The target is a DUF427 domain-containing protein from Gammaproteobacteria, or possibly one domain of it. Its site combines a strand available for backbone pairing with aromatic side chains and loops bearing acidic residues.

Target sequence: MSDTDRIAIHDAAGTSQVFWGEHQIAKTTAARVLAETGYPERLYIPMDAVATDMLVVSDTMTHCPYKGDATYYHVHIDGEQLDDAAWCYARPIDAVAAIAGHLAFDHHALTIERPD

The starting design is an 80-residue minibinder: RKNKYKSLRVRRKDDGDIYEVELEDKEGNKYKGEVKLEGGRLVIIHPPDRESVRQIVKLYKLYPEEFERALKENESIFFQ

Folding the sequences together gives this model.
Amino acid sequence: MSDTDRIAIHDAAGTSQVFWGEHQIAKTTAARVLAETGYPERLYIPMDAVATDMLVVSDTMTHCPYKGDATYYHVHIDGEQLDDAAWCYARPIDAVAAIAGHLAFDHHALTIERPD
Amino acid sequence: RKNKYKSLRVRRKDDGDIYEVELEDKEGNKYKGEVKLEGGRLVIIHPPDRESVRQIVKLYKLYPEEFERALKENESIFFQ
């Protein structure tokens, strides 16, 4: 298998949801799934489907040579916070343009529900 | 009592501005990353997992001058 298969992106059929306890952070039928060799699959949710009043911008940044620069968000609800629980590639490398402006979530306190 | 970390191991990579780091907490958990200082902030390169990002950033915010000195001097830190 060639190195051109490092990242594959496809639509997540059905409804994707993200919760912190009873708080619904995101719900959409337009999420995308990114599969990268050597990494867990990631659900990417369009920003317009995220309850952004539950997010606070973080000063954390990471760089991936295959995706670009990721900016991070804390999930913040009613004075409680999950640090750096979400990230976004606002201006990804062209090869992964399909996740531009989408958020991925990863924190042990979050429930992430995928259709499949 | 506030310091939950045991050590930060540092090794400079050949290109001169990226460092391999391994953070160990007092429970024996290890968090790995490649980092650089850019424009007065820490950037983590191609992180292996998001918990490593959170823990490395947390250490940097607790001890920014010591962290930066460790990178500059290519020297590990052992917390007590």

None of these binders has been made or tested; all structures and binding effects are predictions. Each mutant is built on, and compared with, the best design so far, called the template. Substitutions are always in the binder.

Q: Binder Ile44 pairs its backbone with target Met61 and His63, Arg50 and Val53 both meet target Tyr72, and Lys61 forms a salt bridge with target Asp59. What do Ile44Val, Arg50Leu, Val53Arg and Lys61Arg together do to affinity?

A: They sharply reduce predicted affinity. No reliable pose emerges, so contacts cannot show which substitution is responsible, and the template stays.

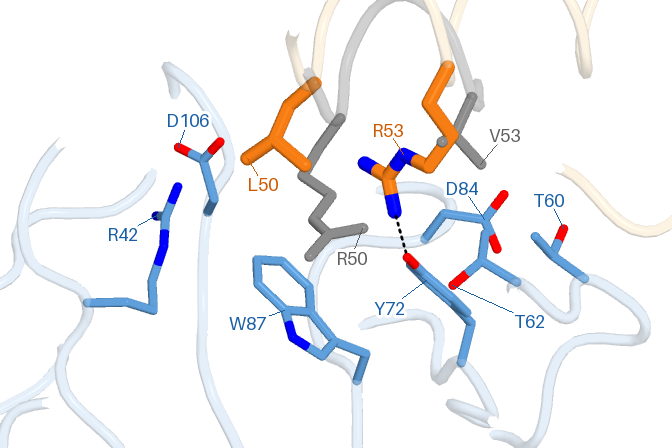
Arg50Leu and Val53Arg near target Thr62, Tyr72 and Trp87, with old side chains gray, new ones orange and target residues blue. Each close-up shows one of several predicted models, with close polar atoms joined by dashes; the description keeps to bonds found in a majority of the models.

Q: Binder Arg41 rests on target Met61, which Val43 grazes; Arg50 lies against target Trp87, and Arg54 against target Asp83, Asp84 and His107. Which direction does binding move with Arg41Asn, Val43Leu, Arg50His and Arg54Met?

A: Steeply downward, in the prediction, with no dependable placement. Removing so much positive charge beside acidic loops may contribute.

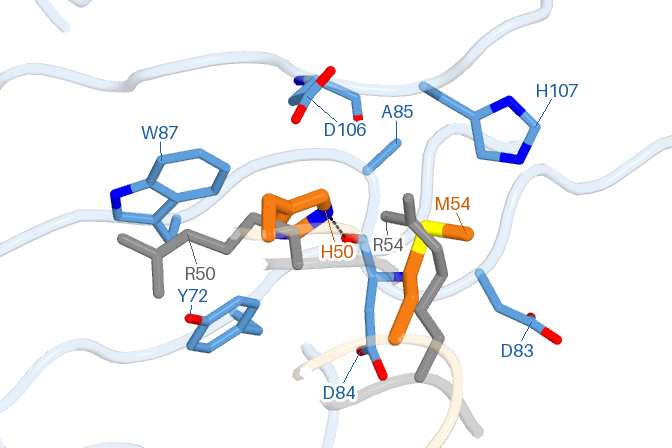
Arg50His and Arg54Met with target Tyr72, Asp84, Trp87 and Asp106.

Q: Binder Ile44 pairs with the target strand, Pro48 brushes target Tyr39, and Arg50 and Arg54 both reach target Asp106. Briefly: Ile44Phe, Pro48Arg, Arg50Lys and Arg54Lys, and binding?

A: They greatly impair predicted binding and leave the pose uncertain. Keeping positive charge at positions 50 and 54 is not enough in this combination.

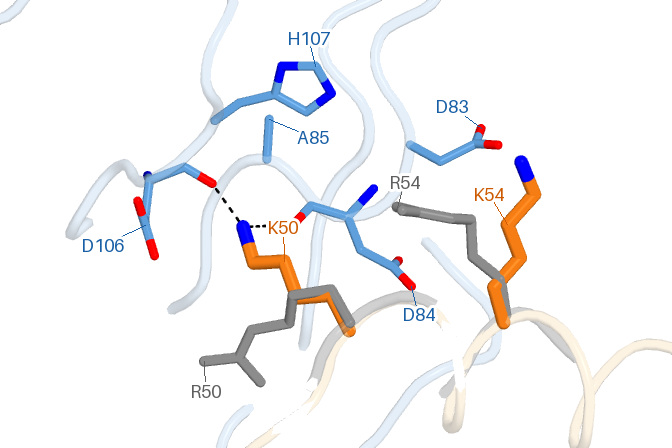
Overlay of Arg50Lys and Arg54Lys with target Asp83, Asp84 and Asp106.

Q: Binder Arg50 hydrogen-bonds to target Tyr72 and lies against target Trp87 and Asp106, near target Arg42. Does the Arg50Gln mutant bind more tightly or more loosely than the template?

A: Far more tightly, by prediction, and it becomes the template. Gln50, in the first helix, keeps the hydrogen bond and packing, while binder His46 gains a hydrogen bond to target Glu36 and contact with target Cys64. The neutral amide probably relieves repulsion from target Arg42 while still filling the space.

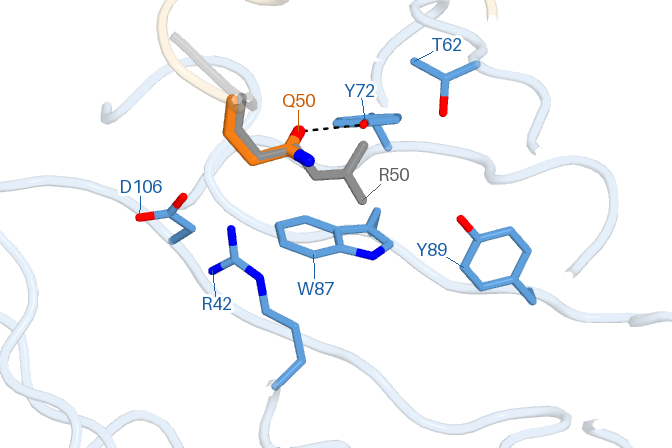
Arg50Gln with target Arg42, Tyr72, Trp87 and Asp106.

Q: Binder Leu42 and Ile45 skim the target strand, His46 nestles against target Tyr39, Pro65 and Tyr66, and Arg54 meets the acidic loops. Would you expect Leu42Ala, Ile45Tyr, His46Arg and Arg54Tyr to destabilise the complex?

A: Yes, the modelled complex is strongly destabilised. The binder shifts, putting Arg46 by target Asp53 and Leu55, and Tyr54 by target Met61, Asp69, Ala90 and Arg91. This suggests that His46, Arg54 or both help set the original pose.

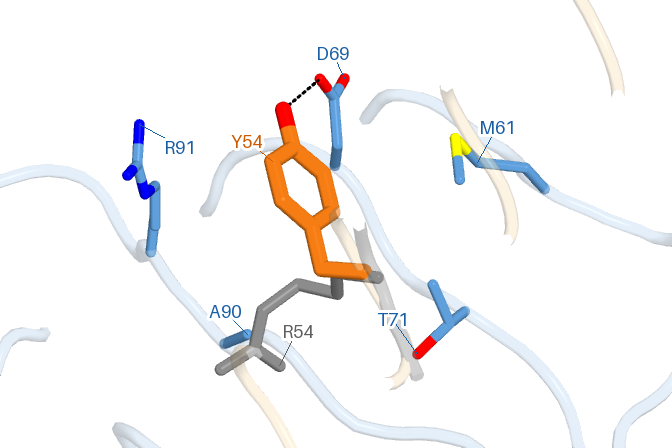
Overlay of Arg54Tyr with target Met61, Asp69, Ala90 and Arg91.

Q: Binder Lys61, in the first helix, makes a salt bridge with target Asp59. What does Lys61Tyr do to affinity?

A: It greatly reduces computed affinity. Tyr61 finds no lasting partner, and added packing between binder Gln50 and target Tyr72 does not compensate. The likely cost is the charge pair, which a neutral ring cannot supply.

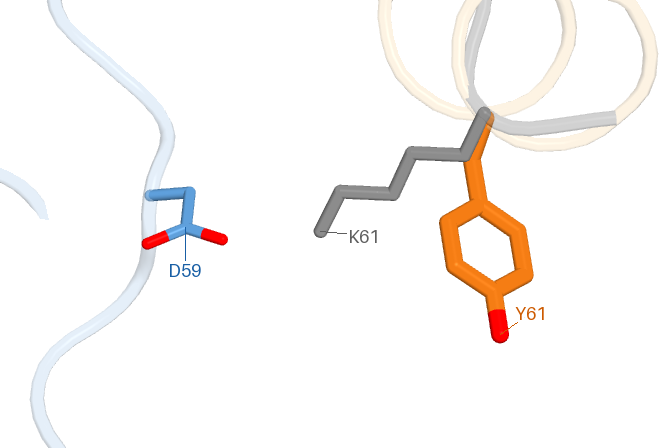
Lys61Tyr with target Asp59.

Q: Binder Arg41 grazes target Asp59 and Met61, His46 hydrogen-bonds to target Glu36 and Tyr39, Val53 sits on target Thr62 and Tyr72, and Arg54 meets the acidic loops. Which way does binding move with Arg41Thr, His46Leu, Val53Tyr and Arg54Asn?

A: Predicted binding falls a long way, and no clear pose remains. Lost hydrogen bonds and crowding at position 53 are both plausible causes.

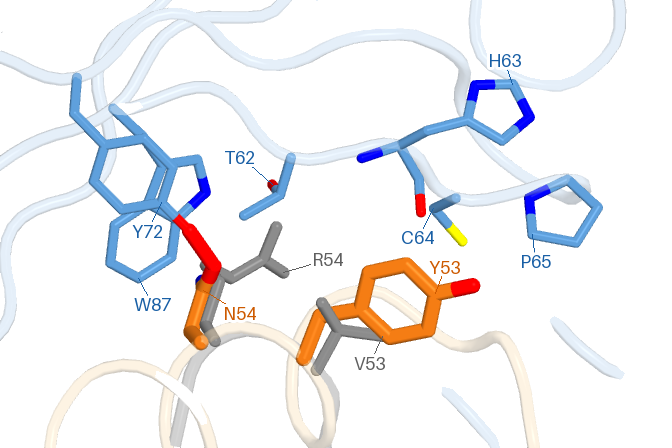
Overlay of Arg54Asn and Val53Tyr with target Thr62, His63, Tyr72 and Trp87.

Q: Binder Arg54, in the first helix, lies against target Asp83, Asp84 and His107 and hydrogen-bonds to the backbones of target Asp84 and Asp106. Briefly: Arg54Lys and binding?

A: It severely impairs modelled binding. Lys54 keeps only the bond to target Asp106, and binder His46 loses its bond to target Glu36 and its packing against target Tyr39 and Cys64. Since charge is unchanged, arginine's broad, flat guanidinium group probably matters for bridging separate stretches of backbone.

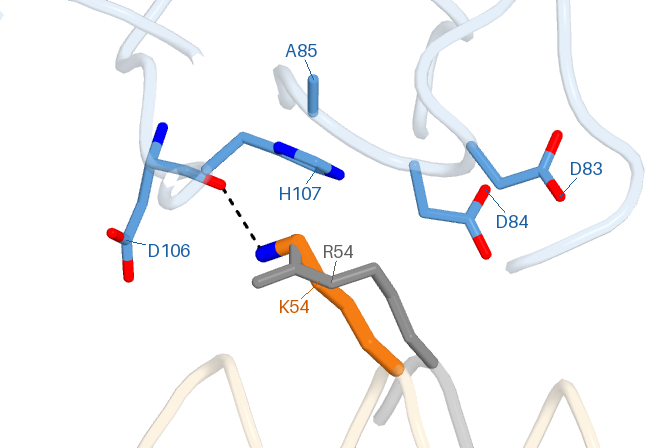
Arg54Lys with target Asp83, Asp84, Asp106 and His107.

Q: The template's Arg54 still spans the backbones of target Asp84 and Asp106. Would you say the Arg54Asp mutant binds more tightly or more loosely?

A: Much more loosely, according to the prediction, with no trustworthy pose. Aspartate is short, cannot donate those hydrogen bonds, and is probably repelled by the target's aspartates.

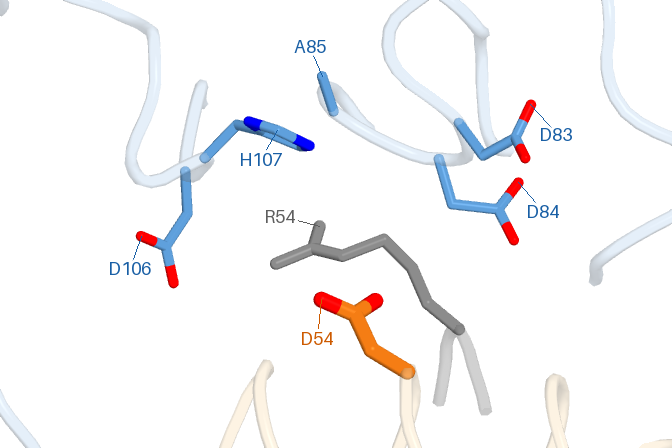
Arg54Asp with target Asp83, Asp84 and Asp106.

Q: Binder Val43 and Val53 both touch target Thr62, Ile44 pairs with the target strand, and Lys58 just reaches target Asp83. Would you expect Val43Ala, Ile44Val, Val53Leu and Lys58Thr to destabilise the complex?

A: Yes, a large loss of stability is predicted, and the binder's position is unresolved. The fit around target Thr62 may be sensitive to side-chain size, but no substitution is isolated.

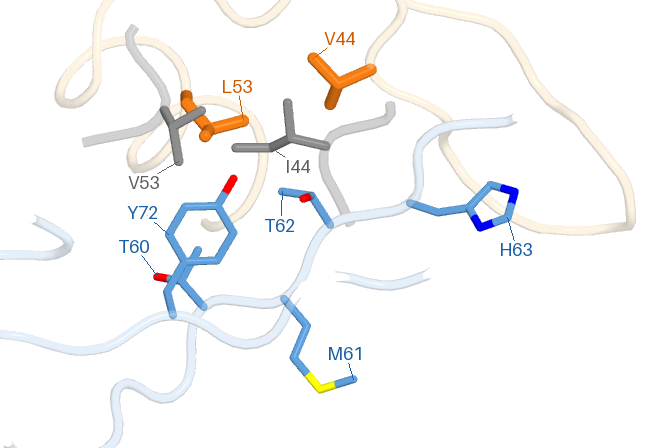
Val53Leu and Ile44Val with target Met61, Thr62, His63 and Tyr72.

Q: Binder Leu42 brushes target Met61, Ile44 pairs with that strand, Gln50 bonds to target Tyr72, and Arg54 meets the acidic loops. What do Leu42Ile, Ile44Lys, Gln50Met and Arg54Lys do to affinity?

A: They cut expected affinity heavily, leaving no convincing pose. Arg54Lys is damaging alone and could account for this, so the others cannot be judged.

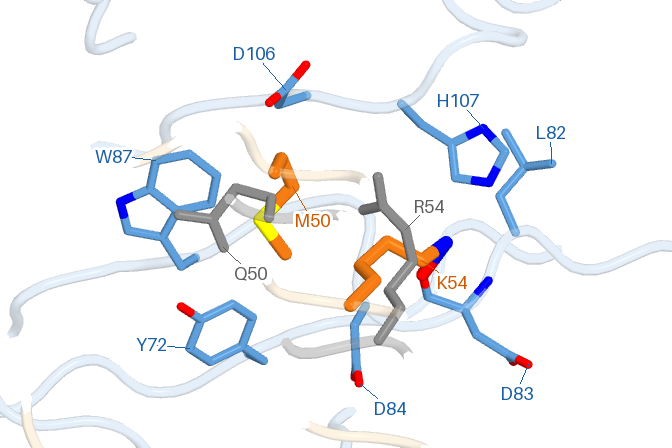
Gln50Met and Arg54Lys with target Tyr72, Asp84, Trp87 and Asp106.

Q: Binder Arg41 skims target Met61, Gln50 and Val53 contact target Tyr72, and Arg54 lies against target Asp83 and Asp84. Where does binding go with Arg41Lys, Gln50Leu, Val53Lys and Arg54Glu?

A: Far downward, as computed, without a settled pose. As with Arg54Asp, a negative charge facing acidic loops is a likely contributor.

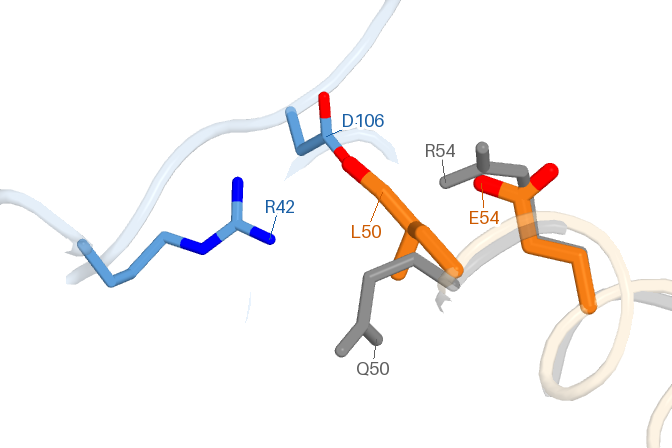
Overlay of Arg54Glu and Gln50Leu with target Arg42 and Asp106.

Q: Binder Gln50 hydrogen-bonds to target Tyr72 and rests on target Trp87 and Asp106. Briefly: Gln50Pro and binding?

A: Essentially no predicted effect, so Gln50 stays. Pro50 keeps the packing without the hydrogen bond. Binder Ile44 gains contact with target Thr62 and Arg54 a salt bridge to target Asp106, while His46 loses its bond to target Glu36 and some packing. Glutamine and proline are both neutral, which suggests that shedding arginine's charge matters more than bonding to target Tyr72.

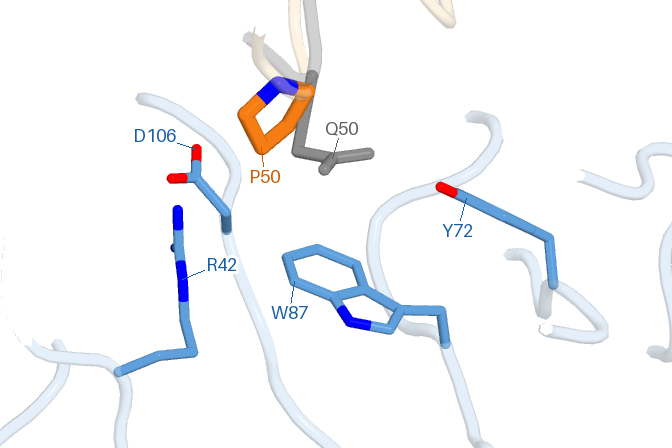
Gln50Pro with target Arg42, Tyr72, Trp87 and Asp106.

Q: Binder Ile44 and Ile45 run beside target His63, Pro47 sits on target Thr62, and Arg54 meets the acidic loops. Does a mutant with Ile44Phe, Ile45Arg, Pro47Val and Arg54Met bind more tightly or more loosely?

A: Far more loosely in the model, and in another pose. Phe44 now touches target Val57, Val47 target Thr52 and Leu55, and Met54 target Thr71, Ala90 and Arg91. Losing Arg54 probably contributes, though the other substitutions may too.

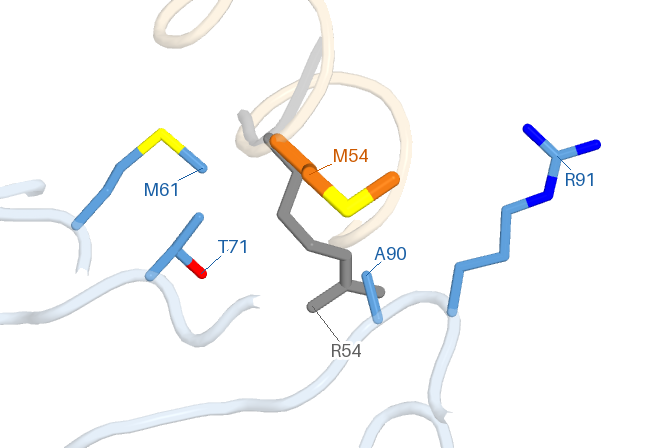
Overlay of Arg54Met with target Met61, Thr71, Ala90 and Arg91.

Q: Binder His46 bonds to target Tyr39, which Pro48 grazes; Gln50 rests on target Trp87, and Lys58 skims target Asp83. Would you expect His46Gly, Pro48Met, Gln50Lys and Lys58Asn to destabilise the complex?

A: Yes, predicted stability drops greatly, and no pose is dependable. Removing the histidine ring and restoring positive charge near target Arg42 could each play a part.

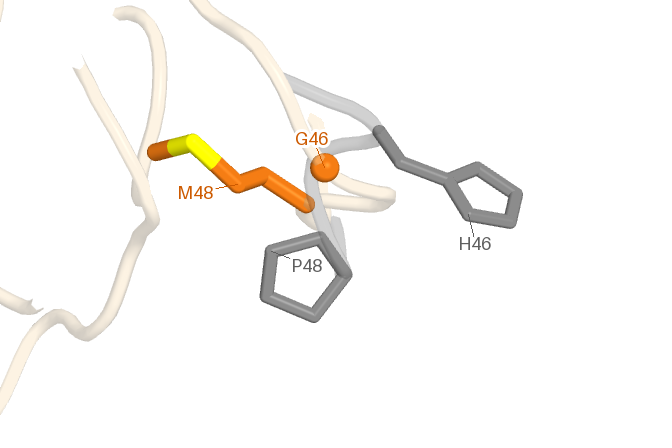
Overlay of His46Gly and Pro48Met, showing only the binder.

Q: Binder Pro48, in a loop, lightly touches target Tyr39, while Gly16, Tyr63 and Pro64 have no persistent target contact. What do Gly16Pro, Pro48Tyr, Tyr63Glu and Pro64Arg do to affinity?

A: They raise predicted affinity, and all four enter the template. Tyr48 lies against target Tyr39 and Pro40, and the backbone of binder His46 gains a hydrogen bond to target Tyr39. The other new residues stay off the interface. An aromatic ring plausibly suits this ring-rich target loop, but the gain belongs to the set, since none is tried alone.

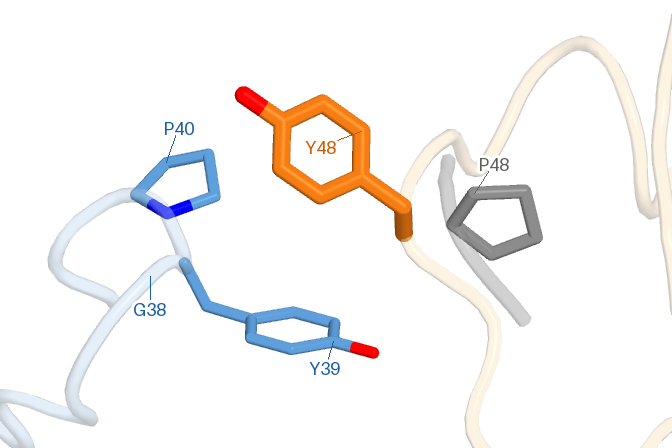
Pro48Tyr with target Gly38, Tyr39 and Pro40.

Q: Binder Ile44 and Ile45 line the target strand, His46 contacts target Glu36, Tyr39 and His63 through Tyr66, and Lys61 pairs with target Asp59. Which direction does binding move with Ile44Tyr, Ile45Glu, His46Ser and Lys61Arg?

A: Downward, by prediction, so the template stays. Tyr44 keeps the backbone pairing and adds contact with target Thr62, and Glu45 rests on target His63. Arg61 forms salt bridges with target Asp59 and Asp84 and hydrogen bonds with target Ser58 and Thr60. Ser46, however, retains only its backbone bond to target His63, so losing the histidine's network probably outweighs these additions.

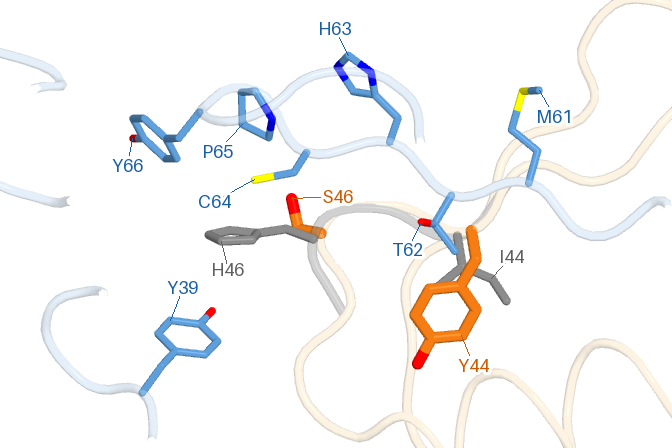
His46Ser and Ile44Tyr with target Tyr39, Thr62, His63 and Tyr66.

Q: Binder Lys2 lies in a loop with no lasting target contact. Briefly: Lys2Leu and binding?

A: No appreciable effect is predicted, and Lys2 is kept. Leu2 also finds no partner, presumably because the position is outside the interface.

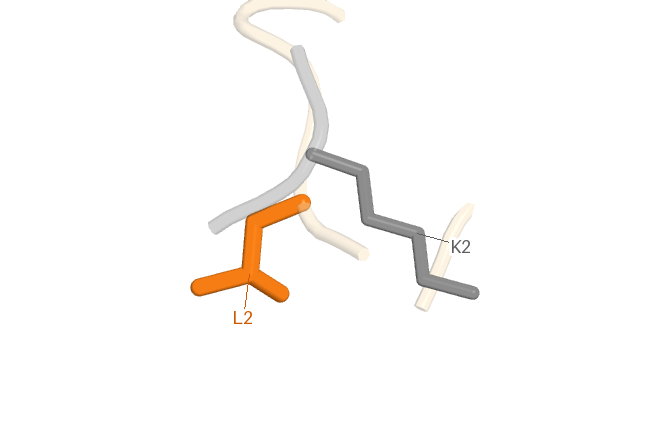
Lys2Leu, showing only the binder.

The best design overall carries Gly16Pro, Pro48Tyr, Arg50Gln, Tyr63Glu and Pro64Arg. It is predicted to bind far better than the starting design, with a confidently modelled interface.

Final sequence: RKNKYKSLRVRRKDDPDIYEVELEDKEGNKYKGEVKLEGGRLVIIHPYDQESVRQIVKLYKLEREEFERALKENESIFFQ

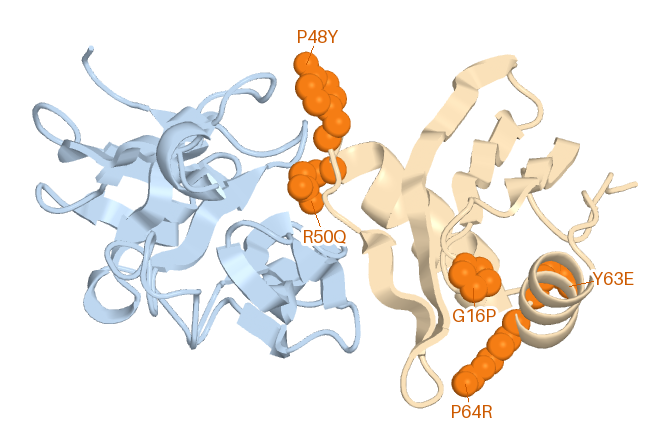
The whole final complex, with the target pale blue, the binder pale orange and side chains that differ from the start as orange spheres.

The predictions favour a binder strand that pairs through the backbone of position 44 with target Met61 and His63, with Val43, Pro47 and Val53 fitted around target Thr62. In the binder's loop, they favour histidine at 46, which both packs and hydrogen-bonds, and possibly tyrosine at 48 against target Tyr39 and Pro40. Along the helix, they favour a neutral residue at 50, glutamine or proline, near target Arg42; arginine at 54 to bridge the backbones of target Asp84 and Asp106; and a positive side chain at 61 for target Asp59.

They argue against arginine at 50, tyrosine at 61 and replacing Arg54, even with lysine. Less certainly, because the evidence comes from combined substitutions, they also discourage removing His46 or enlarging Val53.